# Varying a minibinder against a Methanospirillum MJ1316 domain protein

The target is an MJ1316 RNA cyclic group end recognition domain-containing protein from Methanospirillum, or possibly one domain of it. Its site spans a helix near the N-terminus, neighbouring loops and a strand residue.

Target sequence: MRTTHRILLRIWYDPACDFSKVVIGYLNRGASGNCSTIHGSEVTRLENRYIVINHHFAYEEEVYIPYHRIWWITYDSRMIWSRTHR

Starting binder, 91 residues: SEEEEREFLQAKKNIEDLVKSFGKDAKLFDIWGSEKDGKIFLNAIVWLRNEKAWKEVKSKAIALNFGVKGIIPKPETGSYLVIFAYLVGLQ

Co-folded model of the target and the binder:
């Protein structure tokens, strides 16, 4: 199990947490700075290999982002995970 | 309170022992406590090798007063990832 998957599952199912306070940065080479963000309120479910989000501009269209593409996660504007850099 | 702490630790031991009793067919991936509005929860993420293990663990976990909060199938292996929760003080 990927650490990012476990972290997101913990927040999703913990009654003390609010998933709408999650922000996820992921690798997107077509975007400015090669990074895009997902707000927790956009996430519809956490599947085995990827997060599933509603695309704001394509109503009813789902987007699948693999957990291995995630670069960082914040909760309530605080960094809770990022890829290790040396 | 001390009574709530003892109940929490007993529930923790119960789910840990249940998972261990299934040998290689079950694995405890995560376990943690949380609190909201004065309510204390014990949460666990358990991997289960196949549908038989899932059905058997589910039955026993429910008998130990755990609820099932989520189920994520892993179709490539036929295994399951299951989220259990226990609410302290429900008696």

All structures and binding effects here are computed, so they are presumably sensible estimates but are not measurements. Each mutant is made from, and compared with, the best design so far, called the reference.

## K74T

Q: Binder Lys74, on strand 3, rests against target Asn48. Which is predicted to bind more strongly, K74T or the reference?

A: Neither; they look equivalent, so lysine stays. Threonine only grazes Asn48, and binder Ile72 trades target Leu9 for Glu47. The long lysine seems dispensable.

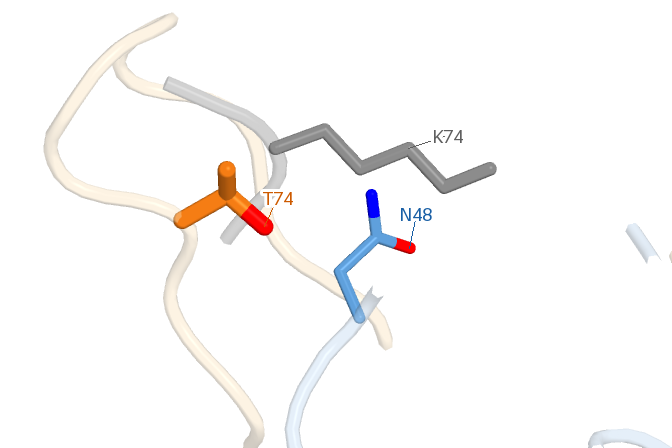
K74T, with the old side chain gray, the new one orange and target Asn48 blue. These views use one predicted model apiece and draw its polar contacts as dashes; a bond that most other predictions lack is treated as absent in the text.

## S34N and K74S

Q: Binder Ser34, on strand 1, hydrogen-bonds to target Asp14, while Lys74 meets target Asn48. Is S34N with K74S an upgrade?

A: No, a large predicted downgrade, with no reliable binding arrangement. Asparagine may be too long to preserve serine's hydrogen bond, though either change could be responsible.

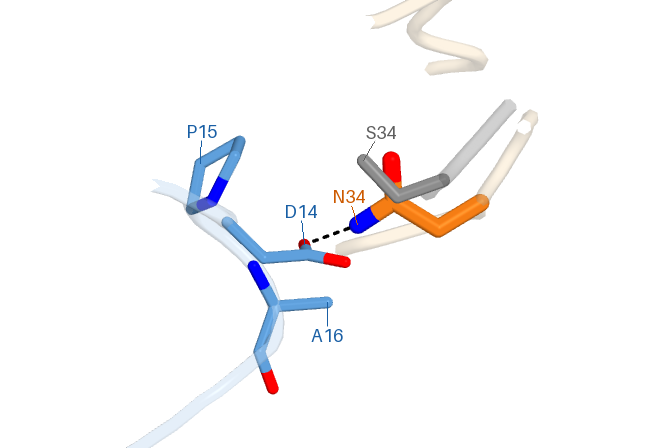
S34N beside target Asp14, Pro15 and Ala16.

## I31T and K36H

Q: On binder strand 1, Ile31 brushes target Arg10, and Lys36 lies against target Pro15 and Ala16. How do I31T and K36H affect binding?

A: Predicted binding is severely impaired, and the binder's placement becomes uncertain. Histidine may not follow the target loop as flexible lysine does, or threonine may weaken the binder's own packing.

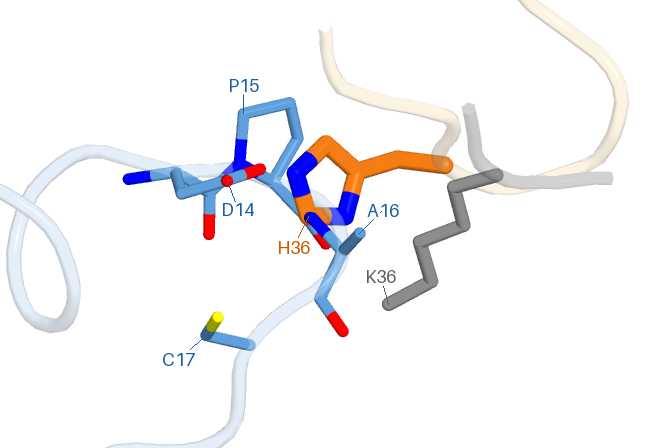
K36H, overlaid on the reference pose, near target Asp14, Pro15, Ala16 and Cys17.

## F29Q and I31V

Q: Binder Phe29, on strand 1, contacts target Met1, and Ile31 skims target Arg10. How does F29Q with I31V rank against the reference?

A: They look equivalent in predicted binding, and the reference stays. Both new residues keep the old contacts, suggesting that position 29 needs no aromatic ring.

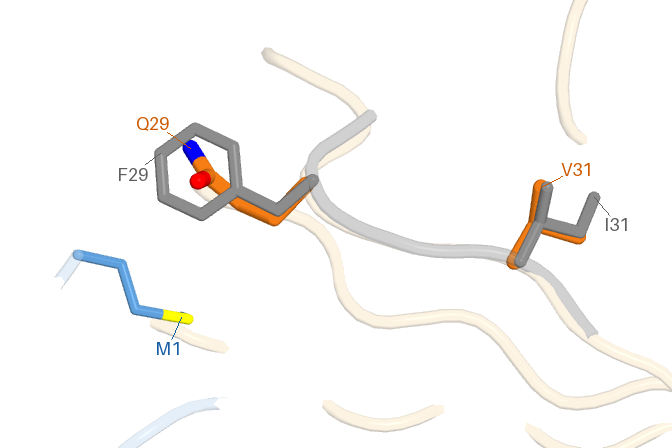
F29Q and I31V with target Met1.

## W32D and K69F

Q: Binder Trp32, on strand 1, lies against target Arg10 and Asp14, hydrogen-bonding to the latter. Binder Lys69, on strand 3, grazes target Tyr13. Is W32D with K69F an upgrade?

A: No, a steep computed downgrade, leaving no trustworthy complex. Aspartate lacks tryptophan's broad ring and hydrogen-bond donor and may repel Asp14, although K69F could contribute.

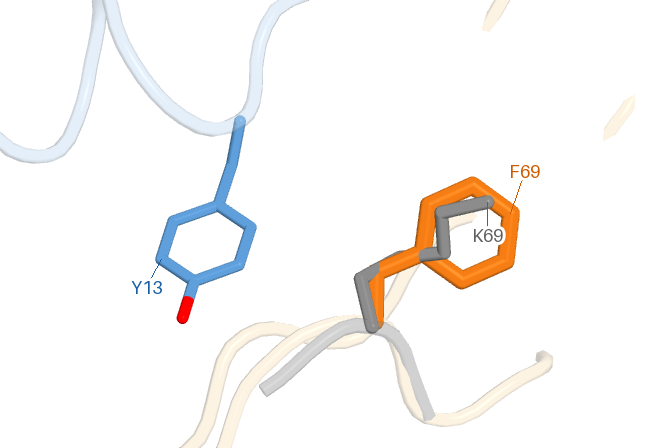
K69F, overlaid on the reference pose, beside target Tyr13.

## W32D and K74Y

Q: Binder Trp32 covers target Arg10 and Asp14, and Lys74 touches target Asn48. What is the binding outcome of W32D with K74Y?

A: Greatly impaired binding is predicted, again without a dependable pose. The shared W32D is the likeliest cause, though it is not tested alone.

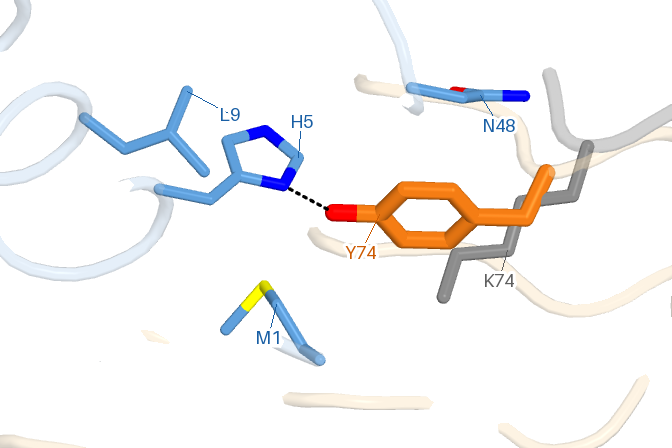
K74Y among target Met1, His5, Leu9 and Asn48.

## D30Y

Q: Binder Asp30, on strand 1, sits against target Arg6 and forms salt bridges with it and Arg10. Which should bind more strongly, D30Y or the reference?

A: The reference is predicted to be stronger. The mutant cannot be placed confidently, plausibly because neutral, bulky tyrosine cannot balance the arginines' charge.

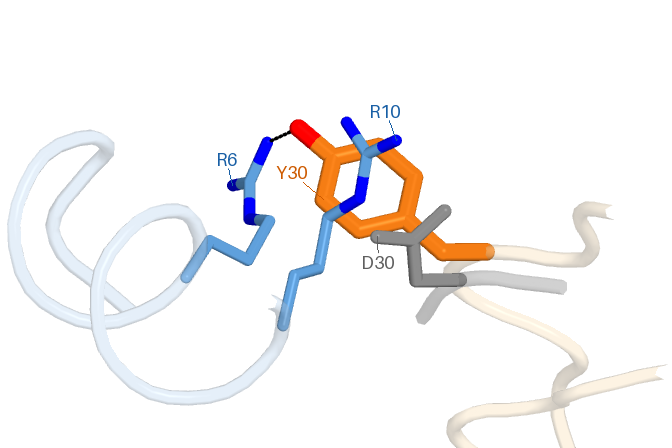
D30Y facing target Arg6 and Arg10.

## D30E and E76H

Q: Binder Asp30 pairs with target Arg6 and Arg10. Glu76, in a binder loop, hydrogen-bonds to target Asn48 and forms a salt bridge with Arg49. Is D30E with E76H an upgrade?

A: No, a predicted downgrade, with uncertain contacts. Glutamate keeps the charge at position 30 but may overreach, while histidine gives up the charge facing Arg49. Either could matter.

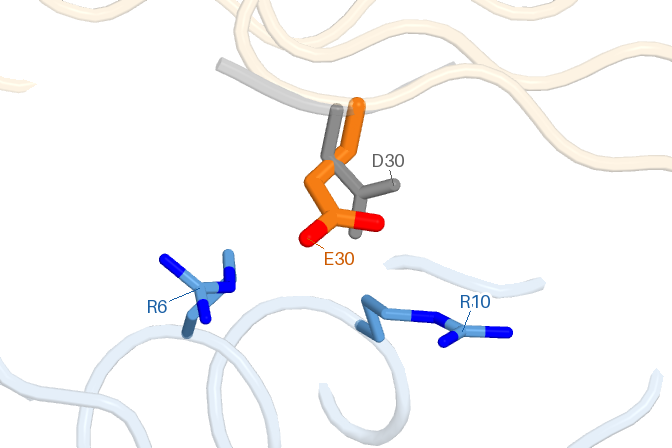
D30E beside target Arg6 and Arg10.

## L81F

Q: Binder Leu81, on strand 4, leans on target Met1. What does L81F do to binding?

A: Modelled binding is impaired, and no convincing pose emerges. Both side chains are hydrophobic, so the larger, rigid ring may simply fit poorly.

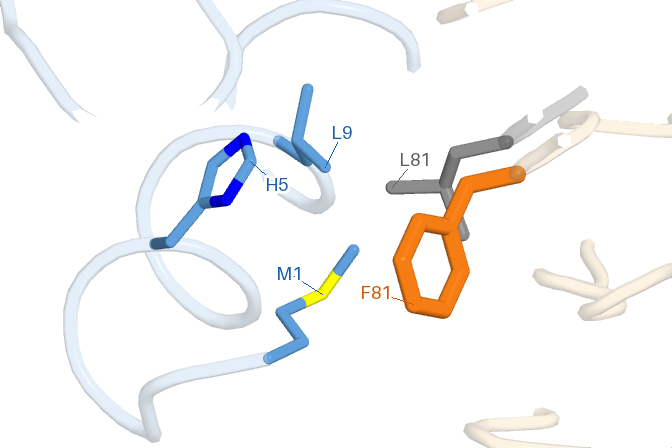
L81F near target Met1, His5 and Leu9.

## K74A

Q: Binder Lys74 contacts target Asn48. Which is expected to bind more strongly, K74A or the reference?

A: The mutant is predicted to be stronger and becomes the reference. Alanine still meets Asn48, binder Ile72 trades target Leu9 for Glu47, and binder Glu76 loses its hydrogen bond to Asn48. K74T shifts Ile72 similarly without benefit, so perhaps a methyl group fits here better than long lysine or branched threonine.

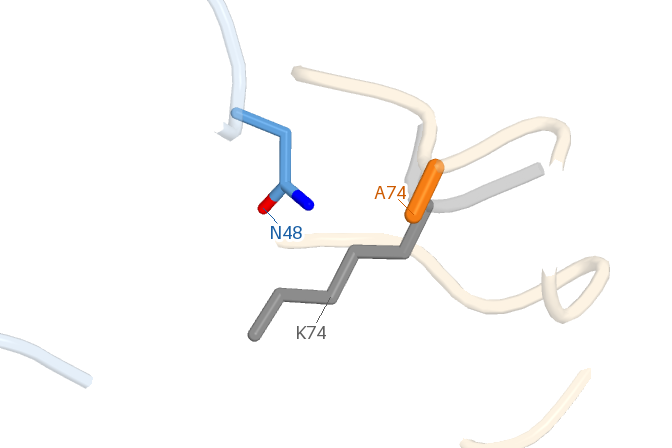
K74A next to target Asn48.

## N43S and I72E

Q: Binder Asn43, on strand 2, brushes target Asp14 and Pro15, while Ile72, on strand 3, contacts target Glu47 and Asn48. Is N43S with I72E an upgrade?

A: No, a computed downgrade. Ser43 makes no lasting contact, Glu72 hydrogen-bonds to target Tyr13, and binder Lys36 to the backbone of target Pro15. These bonds may not repay the lost isoleucine packing, though N43S could share the blame.

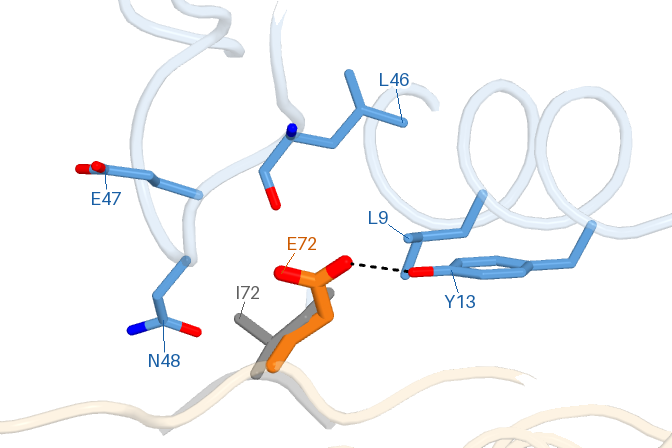
I72E among target Leu9, Tyr13, Leu46, Glu47 and Asn48.

## F29I and G67I

Q: Binder Phe29 touches target Met1, while Gly67, on strand 3, has no stable target contact. How does binding respond to F29I with G67I?

A: Predicted binding improves, and both changes carry forward. Ile29 keeps the Met1 contact, Ile67 gains no steady partner, and binder Ile72 regains target Leu9. Isoleucine favors strands and may steady the sheet, but neither change can be credited alone.

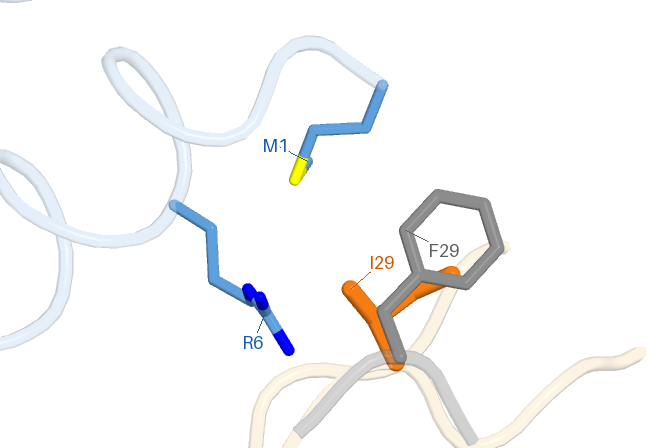
F29I with target Met1 and Arg6.

## D30E and W32E

Q: Binder Asp30 now rests on target Arg6 and pairs with Arg10, while binder Trp32 engages target Arg10 and Asp14. How does D30E with W32E rank against the reference?

A: The reference is predicted to bind far more strongly, and the mutant has no reliable pose. Losing the ring and placing an acid near Asp14 probably hurts, as may D30E.

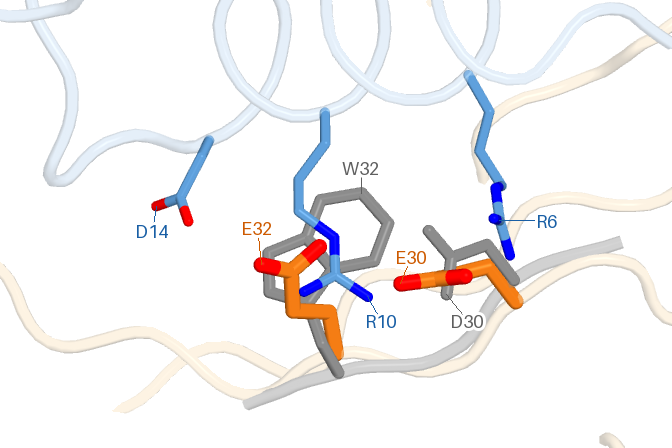
D30E and W32E, overlaid on the reference pose, with target Arg6, Arg10 and Asp14.

## I72S

Q: Binder Ile72 nestles against target Leu9, Glu47 and Asn48. Is I72S an upgrade?

A: No, a large predicted downgrade. Serine merely grazes target Leu46, although binder Lys36 gains a hydrogen bond to the backbone of target Pro15. This single change suggests that hydrophobic bulk matters here, consistent with the I72E mutant.

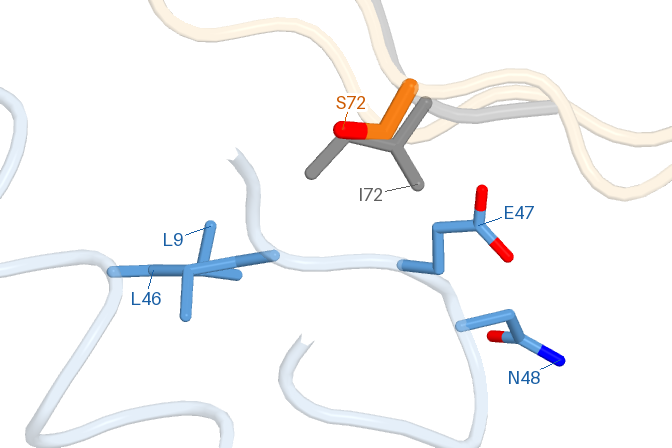
I72S among target Leu9, Leu46, Glu47 and Asn48.

## L81T and A85Q

Q: On binder strand 4, Leu81 contacts target Met1, and Ala85 has no consistent target partner. What is the binding outcome of L81T with A85Q?

A: Improved binding is predicted, making this the reference. Thr81 retains Met1, Gln85 lightly touches target Tyr13 and Pro15, and binder Ile29 switches from Met1 to target Arg6. A compact, strand-favoring residue may suit position 81, in keeping with L81F, but glutamine's reach could also help.

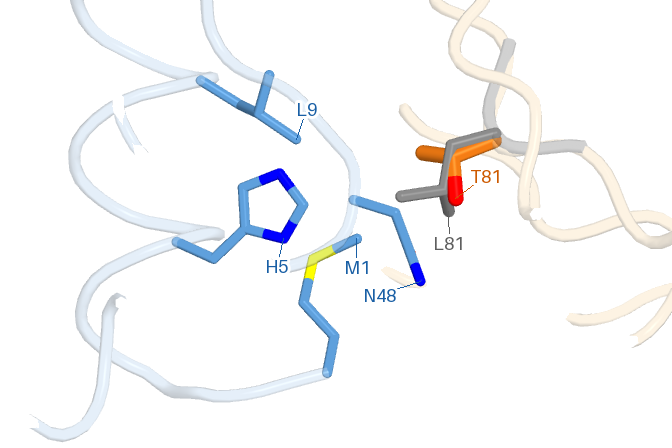
L81T near target Met1, His5, Leu9 and Asn48.

## G70V

Q: Binder Gly70, on strand 3, just reaches target Tyr13. Which should bind more strongly, G70V or the reference?

A: The reference, by a wide predicted margin. Valine presses against Tyr13, while binder Lys69 loses the packing it has with that ring in the reference. The added bulk may keep the surfaces from closing.

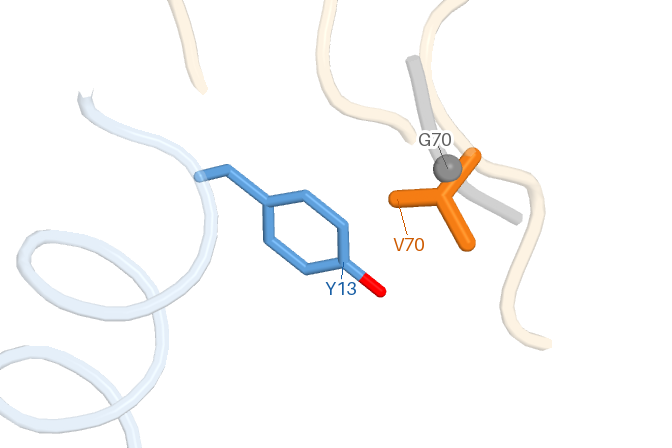
G70V beside target Tyr13.

## E35I and A44V

Q: Binder Glu35, on strand 1, skims target Ala16, and Ala44, on strand 2, makes no persistent target contact. Is E35I with A44V an upgrade?

A: No, more of a predicted sidegrade, so the reference stays. Contacts at both positions are unchanged, probably because they lie outside the main interface.

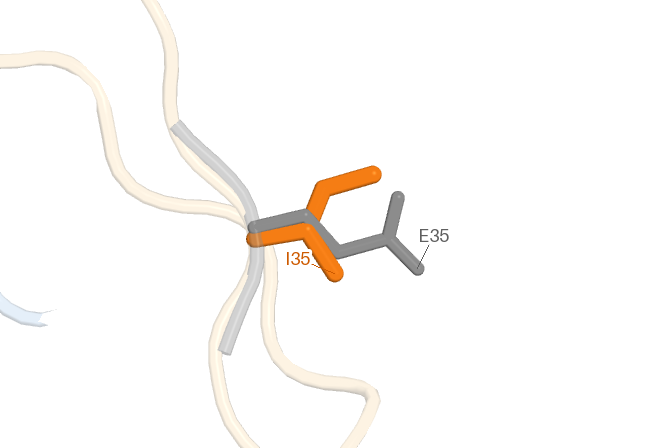
E35I, with no target residue close enough to draw.

## What the target asks of a binder

The best design carries F29I, G67I, K74A, L81T and A85Q, and its predicted binding is far better than the starting binder's, with a confidently modelled interface.

Final sequence: SEEEEREFLQAKKNIEDLVKSFGKDAKLIDIWGSEKDGKIFLNAIVWLRNEKAWKEVKSKAIALNFIVKGIIPAPETGSYTVIFQYLVGLQ

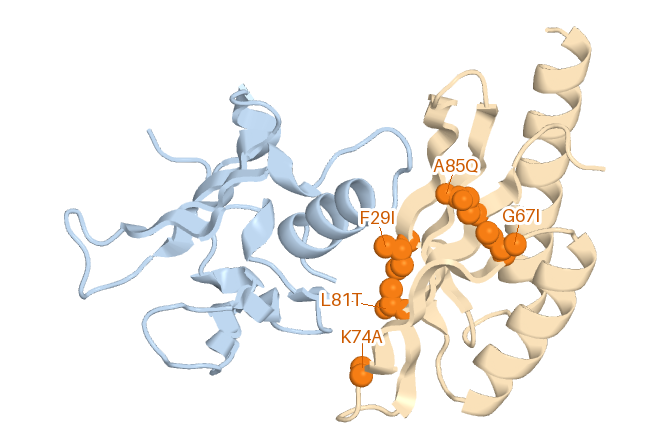
The final complex, with the target pale blue, the binder pale orange and side chains that differ from the start as orange spheres.

The predictions favor a sheet whose first strand complements the target's charged residues: aspartate at binder position 30 for Arg6 and Arg10, tryptophan at 32 for Arg10 and Asp14, and serine at 34 for Asp14. Binder Lys36 and Phe41 cover target Pro15. Of these positions, only 30 is changed alone.

They also favor hydrophobic isoleucine at binder position 72 against target Leu9, Glu47 and Asn48, small alanine at 74, and glycine at 70, leaving room for target Tyr13 to meet binder Lys69 and Ile83. Binder Ile29 with Ile67, and Thr81 with Gln85, are supported only as pairs.

The predictions discourage tyrosine at binder position 30, acids at 32, polar residues at 72, and added bulk at 70 or 81, even where a change brings a new contact.